Side-chain replacements in a minibinder against a deazaflavin-dependent oxidoreductase

The target is a nitroreductase family deazaflavin-dependent oxidoreductase from Actinomycetes.

Target sequence: MNRSYLRPSWPARVIGGRMARLFQPAVVHTLTVPGRVTGRPRSIAVAVLEHAGEQYLVSAYGDSEWSRNMRAAGHARLRDRSGTRLIETAEVPPEERSPLLTEYLRKYGRFPTVQRSFDTLPDSADHPTFRIVSQRPA

Starting binder: PPPLTAIVDEESPDPGGGEFSTARIHVRLVDDRSGRVVFSKTYRDVPAPPDDPANRRFIAEAAVAKALAEQ

In silico complex, binder last:
């Protein structure tokens, strides 16, 4: 639990009503991927990006343990409030990532760490991206 | 504009250790003159990136902006 105190007599006049749309529900899931070395399940929270009728998982903070495990396994479990789905994925080639990363930044780039990651790692090759190609109830 | 203090409490579920989680954000606006709470609301299912001081500050500021727009 974190508590902050702010004094909004600051000069920032609030265009923030529009920026407050970041509080709209987001699709956040628990992704469980087999570990590529041990085979043991590894779980993380991820945002599921919807684009042009498809769903994607994006490694915003660069190549990561979950993205390496996802690449190795090609399948995972994806859980939200409504249940768990078994998914299969195909990695998006770097040259095809740009529209997806643009959309990811549009949705999540307001978070300072997300924007910082893309500023630091501007090459799409540094953001593994996976398309969900099939899913079924677990 | 009346002097206000915003109190923002961020509660995240079990961390999950990933790139995002969901959080519950409680915002109270307090009238500095009277000490009374003049606005109180809980925002649920707020997407929260990994815990980091910059993200905490951004989320708190966004929550206050949202509360002021709704007041």
């Amino acid at each position: 639990m974190n508590r902050s105190y702010l004094r909004p007599s600051w000069p920032a006049r609030v265009i923030g009503g529009r920026m407050a749309r970041l509080f709209q529900p987001a699709v956040v899931h628990t992704l469980t991927v087999p570990g590529r070395v041990t085979g043991r399940p590894r779980s993380i929270a991820v945002a599921v990006l919807e684009h042009a009728g498809e769903q994607y998982l994006v490694s915003a903070y660069g190549d990561s343990e979950w993205s390496r495990n996802m690449r190795a396994a090609g399948h995972a479990r994806l859980r939200d409030r409504s249940g768990t789905r078994l998914i299969e994925t195909a990695e998006v080639p770097p040259e095809e990532r740009s529209p997806l990363l643009t959309e990811y930044l549009r949705k999540y780039g307001r978070f300072p760490t997300v924007q910082r990651s893309f500023d630091t790692l501007p090459d799409s090759a540094d953001h593994p991206t996976f398309r969900i190609v099939s899913q079924r109830p677990a | 504009p009346p002097p206000l203090t915003a109190i923002v409490d961020e509660e995240s579920p079990d961390p999950g250790g990933g790139e995002f989680s969901t959080a519950r954000i409680h915002v109270r606006l307090v009238d500095d003159r009277s000490g009374r709470v003049v606005f109180s609301k809980t925002y649920r299912d707020v997407p929260a990136p990994p815990d980091d001081p910059a993200n905490r500050r951004f989320i708190a500021e966004a929550a206050v902006a949202k509360a002021l727009a709704e007041q």

Nothing here is measured in a lab: every structure and every effect on binding is a computed prediction.

1. The first variant is F20->P/T22->S/V64->T/L68->Q. Binder loop residue F20 lies against target V28, A47, Y108 and F111 and pairs its backbone with A45. Strand residue T22 touches target V28, helix residues V64 and L68 cover target P8, and V64 also meets target L6. The predicted interface is far worse than that of the parent, the best design so far. No reliable pose emerges. Losing so much hydrophobic surface is a plausible cause, though the four effects cannot be separated.

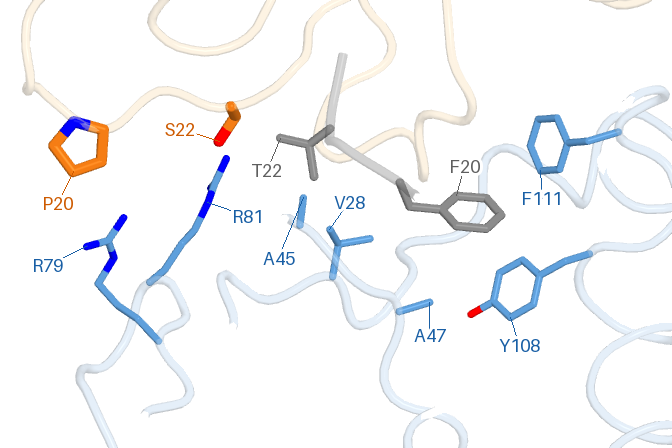
F20->P and T22->S laid onto the parent's pose near target V28, Y108 and F111, with old side chains gray, new ones orange and target residues blue. The close-ups each come from a single predicted structure, whose polar contacts are dashed; only those that persist from model to model count as bonds in the text.

2. E19->K reverses the charge of a binder loop residue that hydrogen bonds to target S59, W66 and the backbones of A45 and A60. Predicted binding is weaker than the parent's. The model cannot place this variant with confidence. The site probably suits a hydrogen bond acceptor such as glutamate, whereas the lysine side chain only donates.

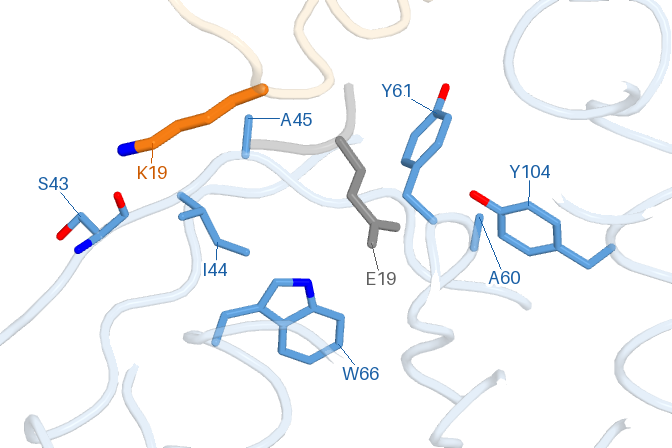
E19->K laid onto the parent's pose near target A45, A60, Y61 and W66.

3. P47->L changes a proline in the binder's fourth strand that touches only target A26. As far as predicted binding goes, it is highly beneficial, and this variant becomes the parent. Leucine keeps the A26 contact and also reaches target Y108 and F111. The longer nonpolar side chain likely fills space beside these rings that proline leaves open.

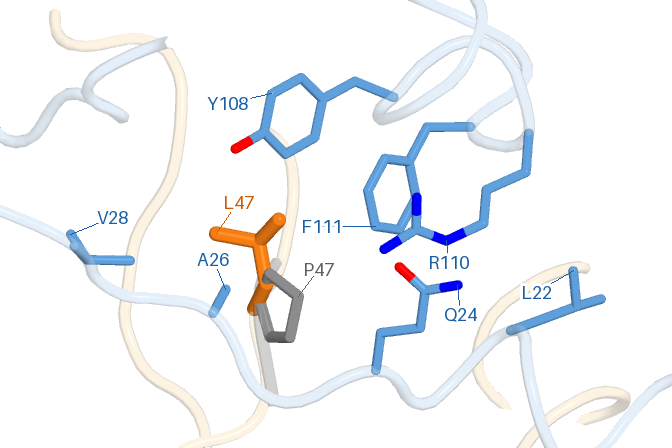
P47->L with target A26, Y108 and F111.

4. F20->R replaces the binder ring that now sits among target A47, Y104, Y108 and F111. With arginine in place, modelled binding falls sharply. There is no dependable pose, but the likely problem is burying a charge in a largely aromatic pocket while giving up the ring's packing.

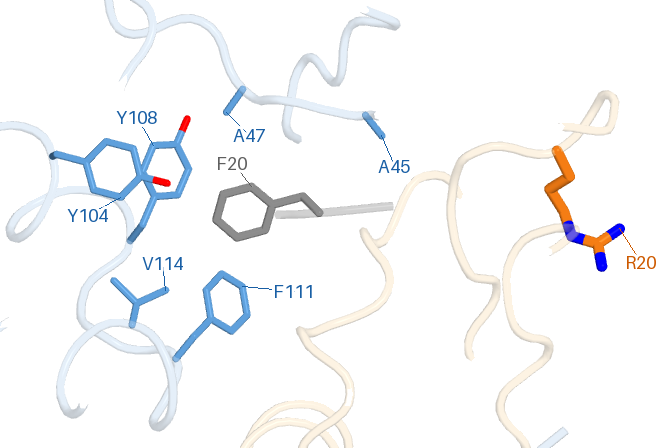
F20->R laid onto the parent's pose among target A47, Y104, Y108 and F111.

5. L47->F enlarges the binder leucine lying against target A26, Y108 and F111. The expected effect on affinity is detrimental. Phenylalanine keeps target Y108 but trades A26 and F111 for V27 and A47. Shape seems to matter as well as hydrophobicity, since neither proline nor phenylalanine bridges the surfaces that leucine does.

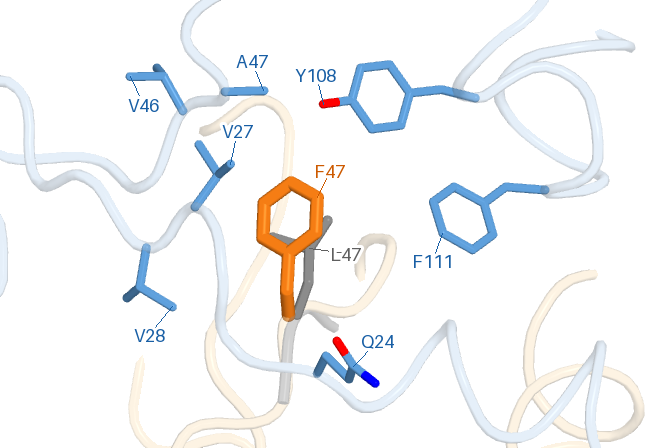
L47->F with target V27, A47, Y108 and F111.

6. E11->K/Y43->M/N55->H/A65->V changes four separate sites. Binder E11 touches target M1, and binder Y43 touches target F23. On the binder helix, N55 hydrogen bonds to target T113, while A65 rests on target G16 and M19. The computed interface is far worse than the parent's, with no trustworthy pose. Disturbed bonding to T113 may contribute, but no replacement is isolated.

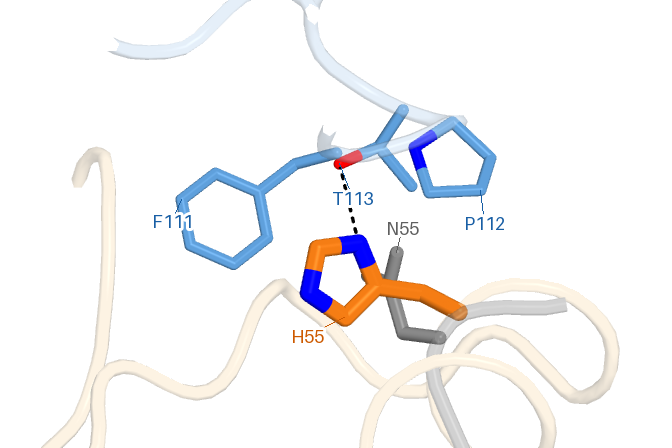
N55->H with target F111, P112 and T113.

7. Next is A6->L/E19->V/T22->V/L47->R. Binder A6 pairs backbones with target L6, E19 hydrogen bonds to target A45, A60 and Y104, T22 grazes target V28, and L47 meets target A26, Y108 and F111. Binding is predicted to be much weaker than the parent's. The pose is uncertain. Two mismatches are plausible: valine in a polar site and arginine in a nonpolar one.

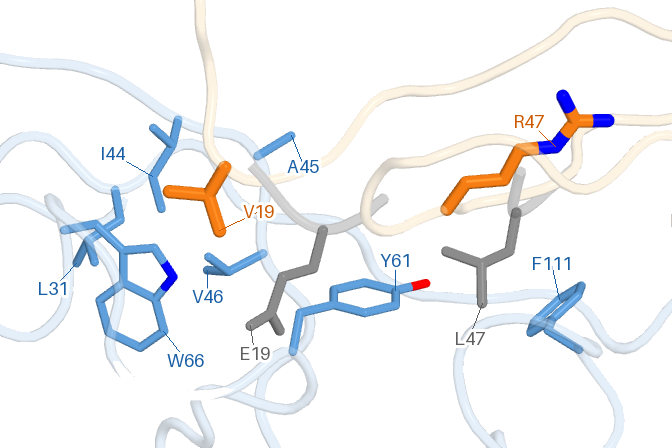
E19->V and L47->R laid onto the parent's pose near target A45, Y61, W66 and F111.

8. A65->E replaces a small residue of the binder helix facing target G16 and M19. For binding, the prediction is unfavorable. Glutamate still touches target M19 and is modelled with hydrogen bonds to the M19 and A20 backbone, but loses G16. Those bonds may not repay the cost of stripping water from a carboxylate between two helices.

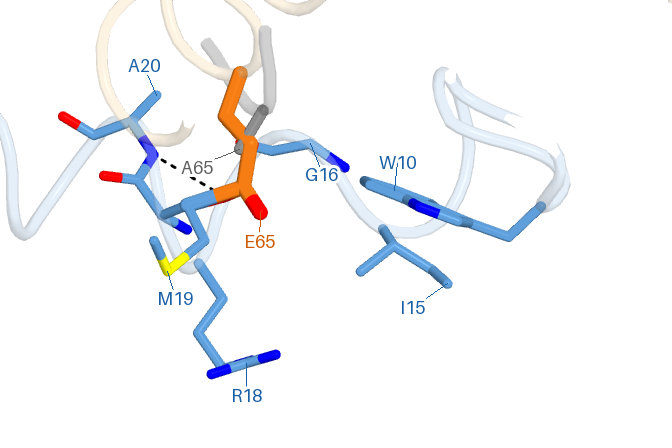
A65->E with target G16, M19 and A20.

9. P15->V/G17->M/P50->L/A69->H mostly alters light contacts. In the binder's loops, P15 brushes target I44 and A45, G17 brushes target I44 and W66, and P50 rests on target Y61. Helix residue A69 skims target G17 and A20. With these replacements, predicted binding falls steeply. Binder L50 keeps the Y61 contact and M17 only grazes target I44, while V15 and H69 find no lasting partner. Contacts elsewhere with target L6, A20 and F23 disappear, suggesting that the binder sits differently.

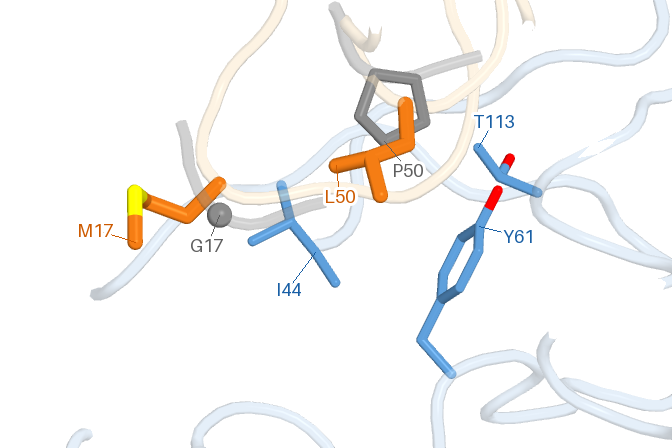
P50->L and G17->M with target I44, Y61 and T113.

10. In P1->L/I7->V/P15->Y/D51->G, binder P1 starts against target W10 and R13, and I7 against target R3 and Y5. Binder P15 lightly touches target I44 and A45, as D51 does target N2. The expected effect on affinity is harmful. Valine keeps isoleucine's partners and tyrosine remains marginal, but binder L1 and G51 make no stable contact. The binder helix also loses contacts with target L6, R13 and G16, which may account for the decline.

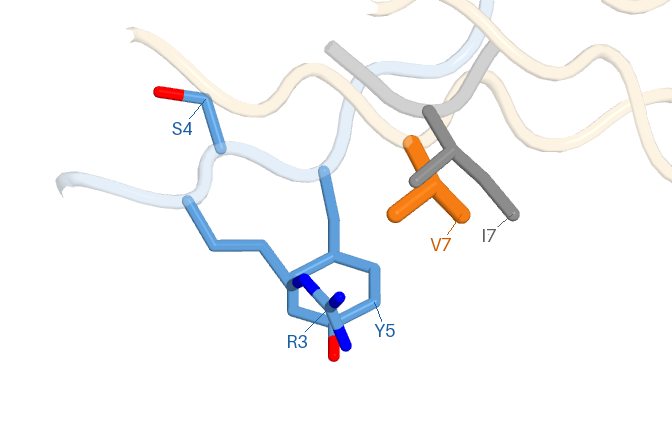
I7->V with target R3, S4 and Y5.

11. G17->F/E19->D/L47->V/D51->Q alters two peripheral binder loop residues, along with E19, bonded to target A60 and Y104, and L47, beside target Y108 and F111. The predicted interface is far poorer than the parent's, and no clear pose forms. Aspartate and valine preserve the chemistry but may lack the reach, although the other two replacements could also be responsible.

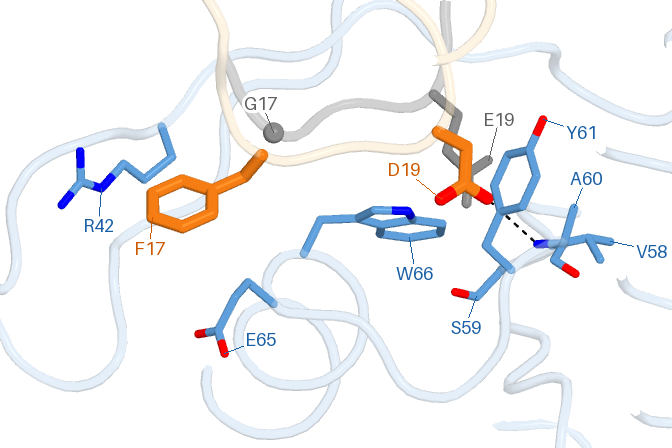
E19->D and G17->F with target R42, S59, A60, Y61 and W66.

12. A6->Q/G17->A/S21->L/D52->L involves binder A6, paired with target L6, and D52, which touches target T113 and forms a salt bridge with R116. Binder G17 and S21 make only glancing contacts. Modelled binding is far weaker than the parent's. No convincing pose is available to explain this, though leucine cannot keep the salt bridge, which is one possible cause.

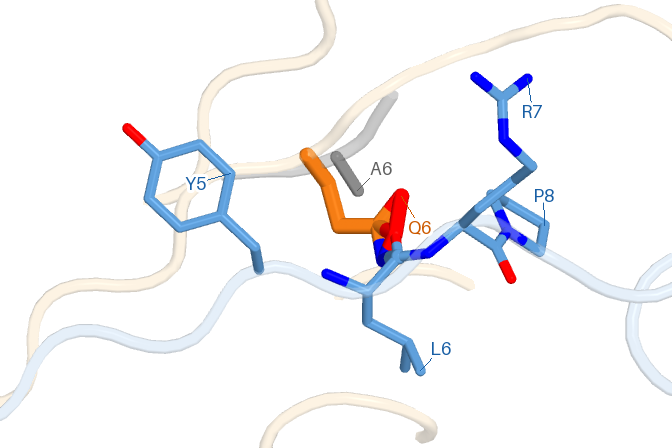
A6->Q with target Y5, L6, R7 and P8.

13. N55->E changes the binder helix residue that hydrogen bonds to both the side chain and backbone of target T113. As far as predicted binding goes, it is strongly detrimental. Glutamate retains both kinds of bond and adds packing against target F111 and P112, while binder I25 leaves target F23. These contacts do not explain so large a drop. Partly burying a charge might.

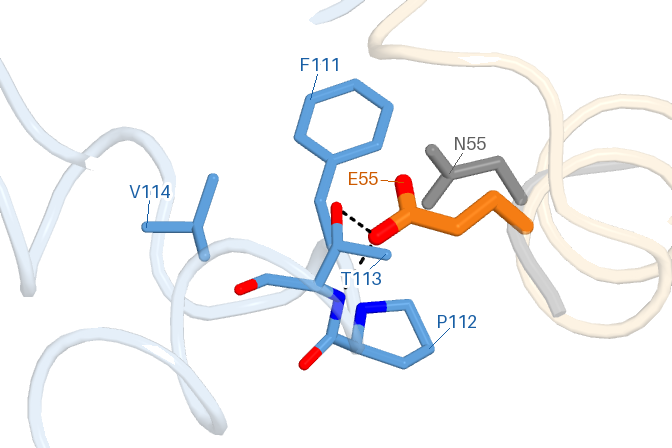
N55->E with target F111, P112 and T113.

14. E10->W sits in the binder's first strand, where glutamate pairs its backbone with target N2. With tryptophan in place, predicted binding stays about level, and the parent is kept. The backbone bond survives and the ring adds no contact, so the side chain probably matters little here.

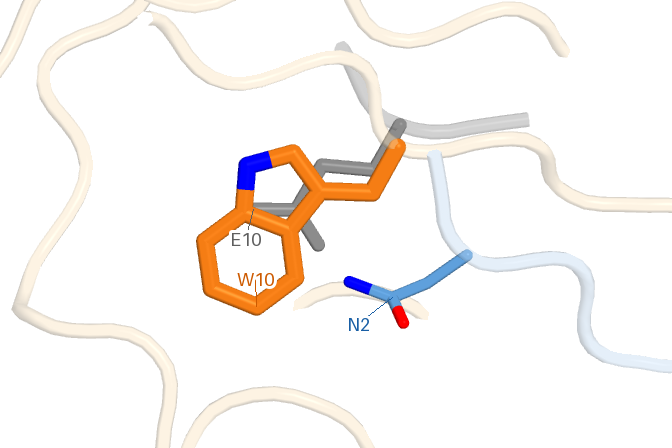
E10->W with target N2.

15. L47->V/D51->Q/A54->P/R56->A changes the binder leucine against target A26, Y108 and F111, plus A54 against target P112, and D51 and R56 near target N2. The expected effect on affinity is severely detrimental. The model settles on no firm pose. Valine may underfill its site and proline may distort the start of the helix. Variant 11 shares both L47->V and D51->Q, so comparing them separates neither.

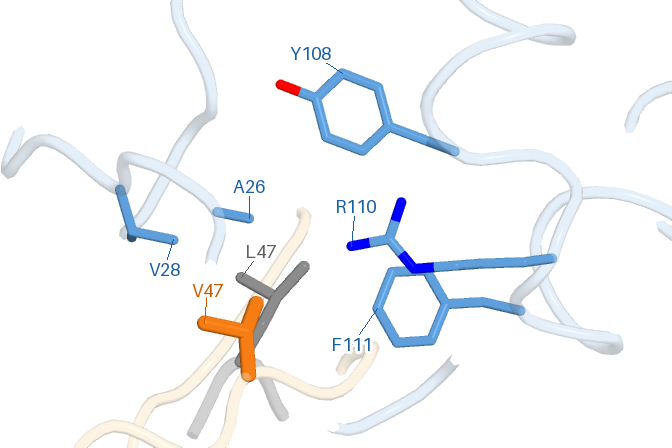
L47->V with target A26, Y108 and F111.

16. In E10->Q/P15->L/Y43->H/K66->N, binder E10 begins paired with target N2, and P15 skims target I44 and A45. Binder Y43 and K66 both touch target F23, with K66 also reaching A20. The predicted interface is far better, and all four replacements pass into the new parent. Binder Q10 keeps its backbone bond, H43 and N66 stay on target F23, and L15 now packs against target A45 and pairs with its backbone. Binder S12 gains a hydrogen bond to target N2, F20 gains a backbone bond to target V46, and T22 reaches target A26, though A65 leaves target G16. A better seated loop is a reasonable explanation, but no single replacement can take the credit.

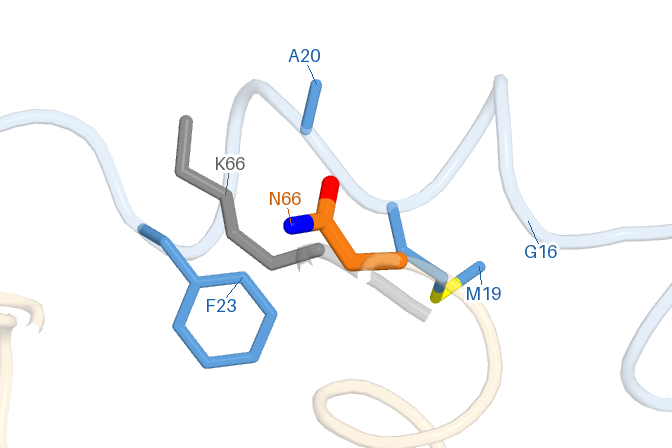
K66->N with target G16, M19, A20 and F23.

17. R56->E reverses the charge of a binder helix residue lying against target N2. Computed binding is much weaker than the parent's. Glutamate hydrogen bonds to N2 and binder E19 gains target W66, but binder S12 loses N2 and L15 loses target A45. The new acid may compete with S12 and so unsettle the loop.

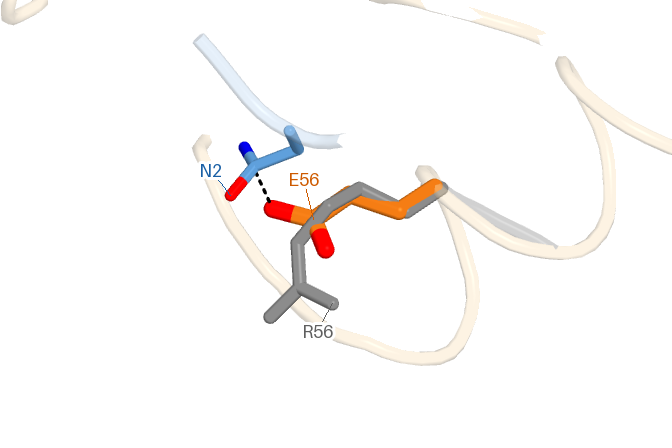
R56->E with target N2.

18. Q10->V/G17->W/D32->E/F58->L includes binder helix residue F58, which spans target L22, R110, F111 and P112. Binder Q10 pairs with target N2, G17 grazes target I44 and W66, and D32 forms a salt bridge with target R7. For predicted binding, the set is very damaging. Binder V10 and E32 preserve their interactions and W17 reaches target R42, while L58 exchanges target R110 and P112 for M19. Binder L15 and E19 lose their backbone bonds to target A45, and S12 its bond to target N2. Either a displaced loop or the missing ring could be responsible.

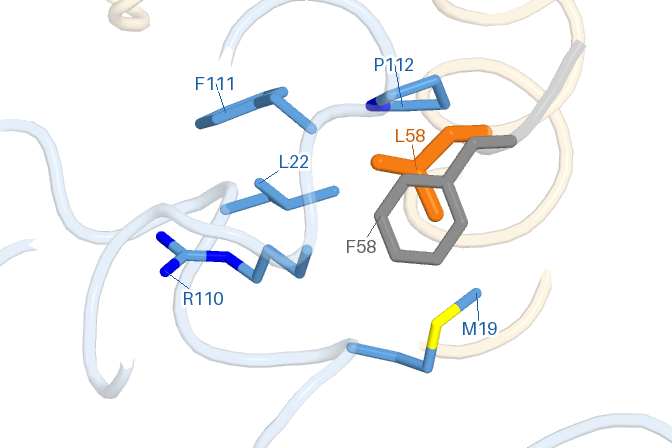
F58->L with target M19, L22, R110, F111 and P112.

19. In L4->N/R44->E/D45->T/F58->M, binder L4 starts on target P8, R44 and D45 border target P25, and D45 pairs backbones with target A26. Binder F58 covers target L22 and R110 through P112. With this set in place, modelled binding falls a long way. Binder N4 makes a backbone hydrogen bond to target R7, E44 and T45 only brush target P25, and M58 keeps just target F111 and P112. Binder S12 and L15 again lose their hydrogen bonds, and E19 swaps target Y104 for W66. Thinner packing and a shifted loop may both contribute.

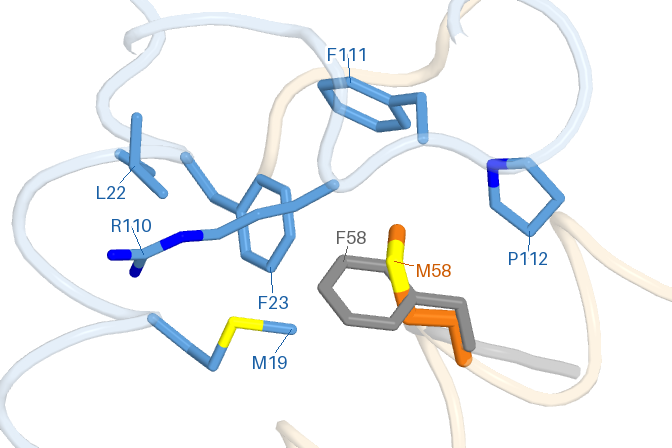
F58->M with target L22, R110, F111 and P112.

The best design is variant 16, carrying E10->Q/P15->L/Y43->H/P47->L/K66->N relative to the start, and it is predicted to bind far better than the starting binder.

Final binder: PPPLTAIVDQESPDLGGGEFSTARIHVRLVDDRSGRVVFSKTHRDVLAPPDDPANRRFIAEAAVANALAEQ

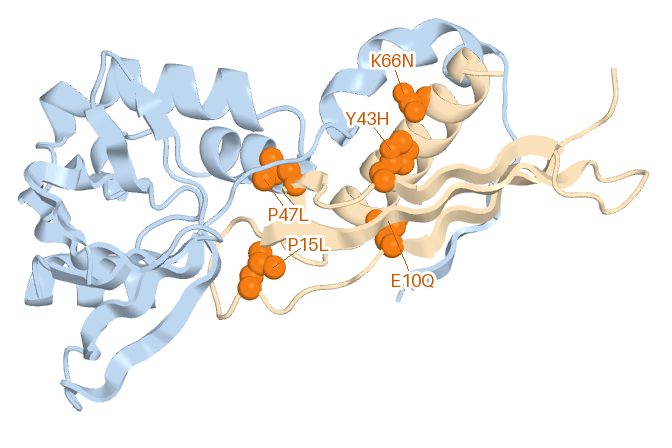
The final complex, with the target pale blue, the binder pale orange and side chains that differ from the start as orange spheres.

The predictions favor a binder that covers target Y108 and F111 with well-fitted nonpolar side chains. Leucine at binder position 47 does better than proline or phenylalanine, and phenylalanine at 20 does far better than arginine. Phenylalanine at 58 also looks useful, though that evidence comes only from combined replacements.

Around this patch, they favor glutamate at binder position 19 beside target A60 and Y104, neutral asparagine at 55 against target T113, arginine at 56 beside target N2, and a small alanine at 65. The best model also pairs the binder's first strand with target N2, S4 and L6, forms salt bridges to target R3, R7 and R116, and surrounds target F23. Binder L15, H43 and N66 are supported only as a group with Q10, a position that seems tolerant.

The predictions argue against adding charge at binder positions 20, 55 or 65, reversing it at 19 or 56, and making changes that pull the binder loop away from target A45. A new hydrogen bond alone is a poor guide, since A65->E and R56->E both make one and still lower predicted binding.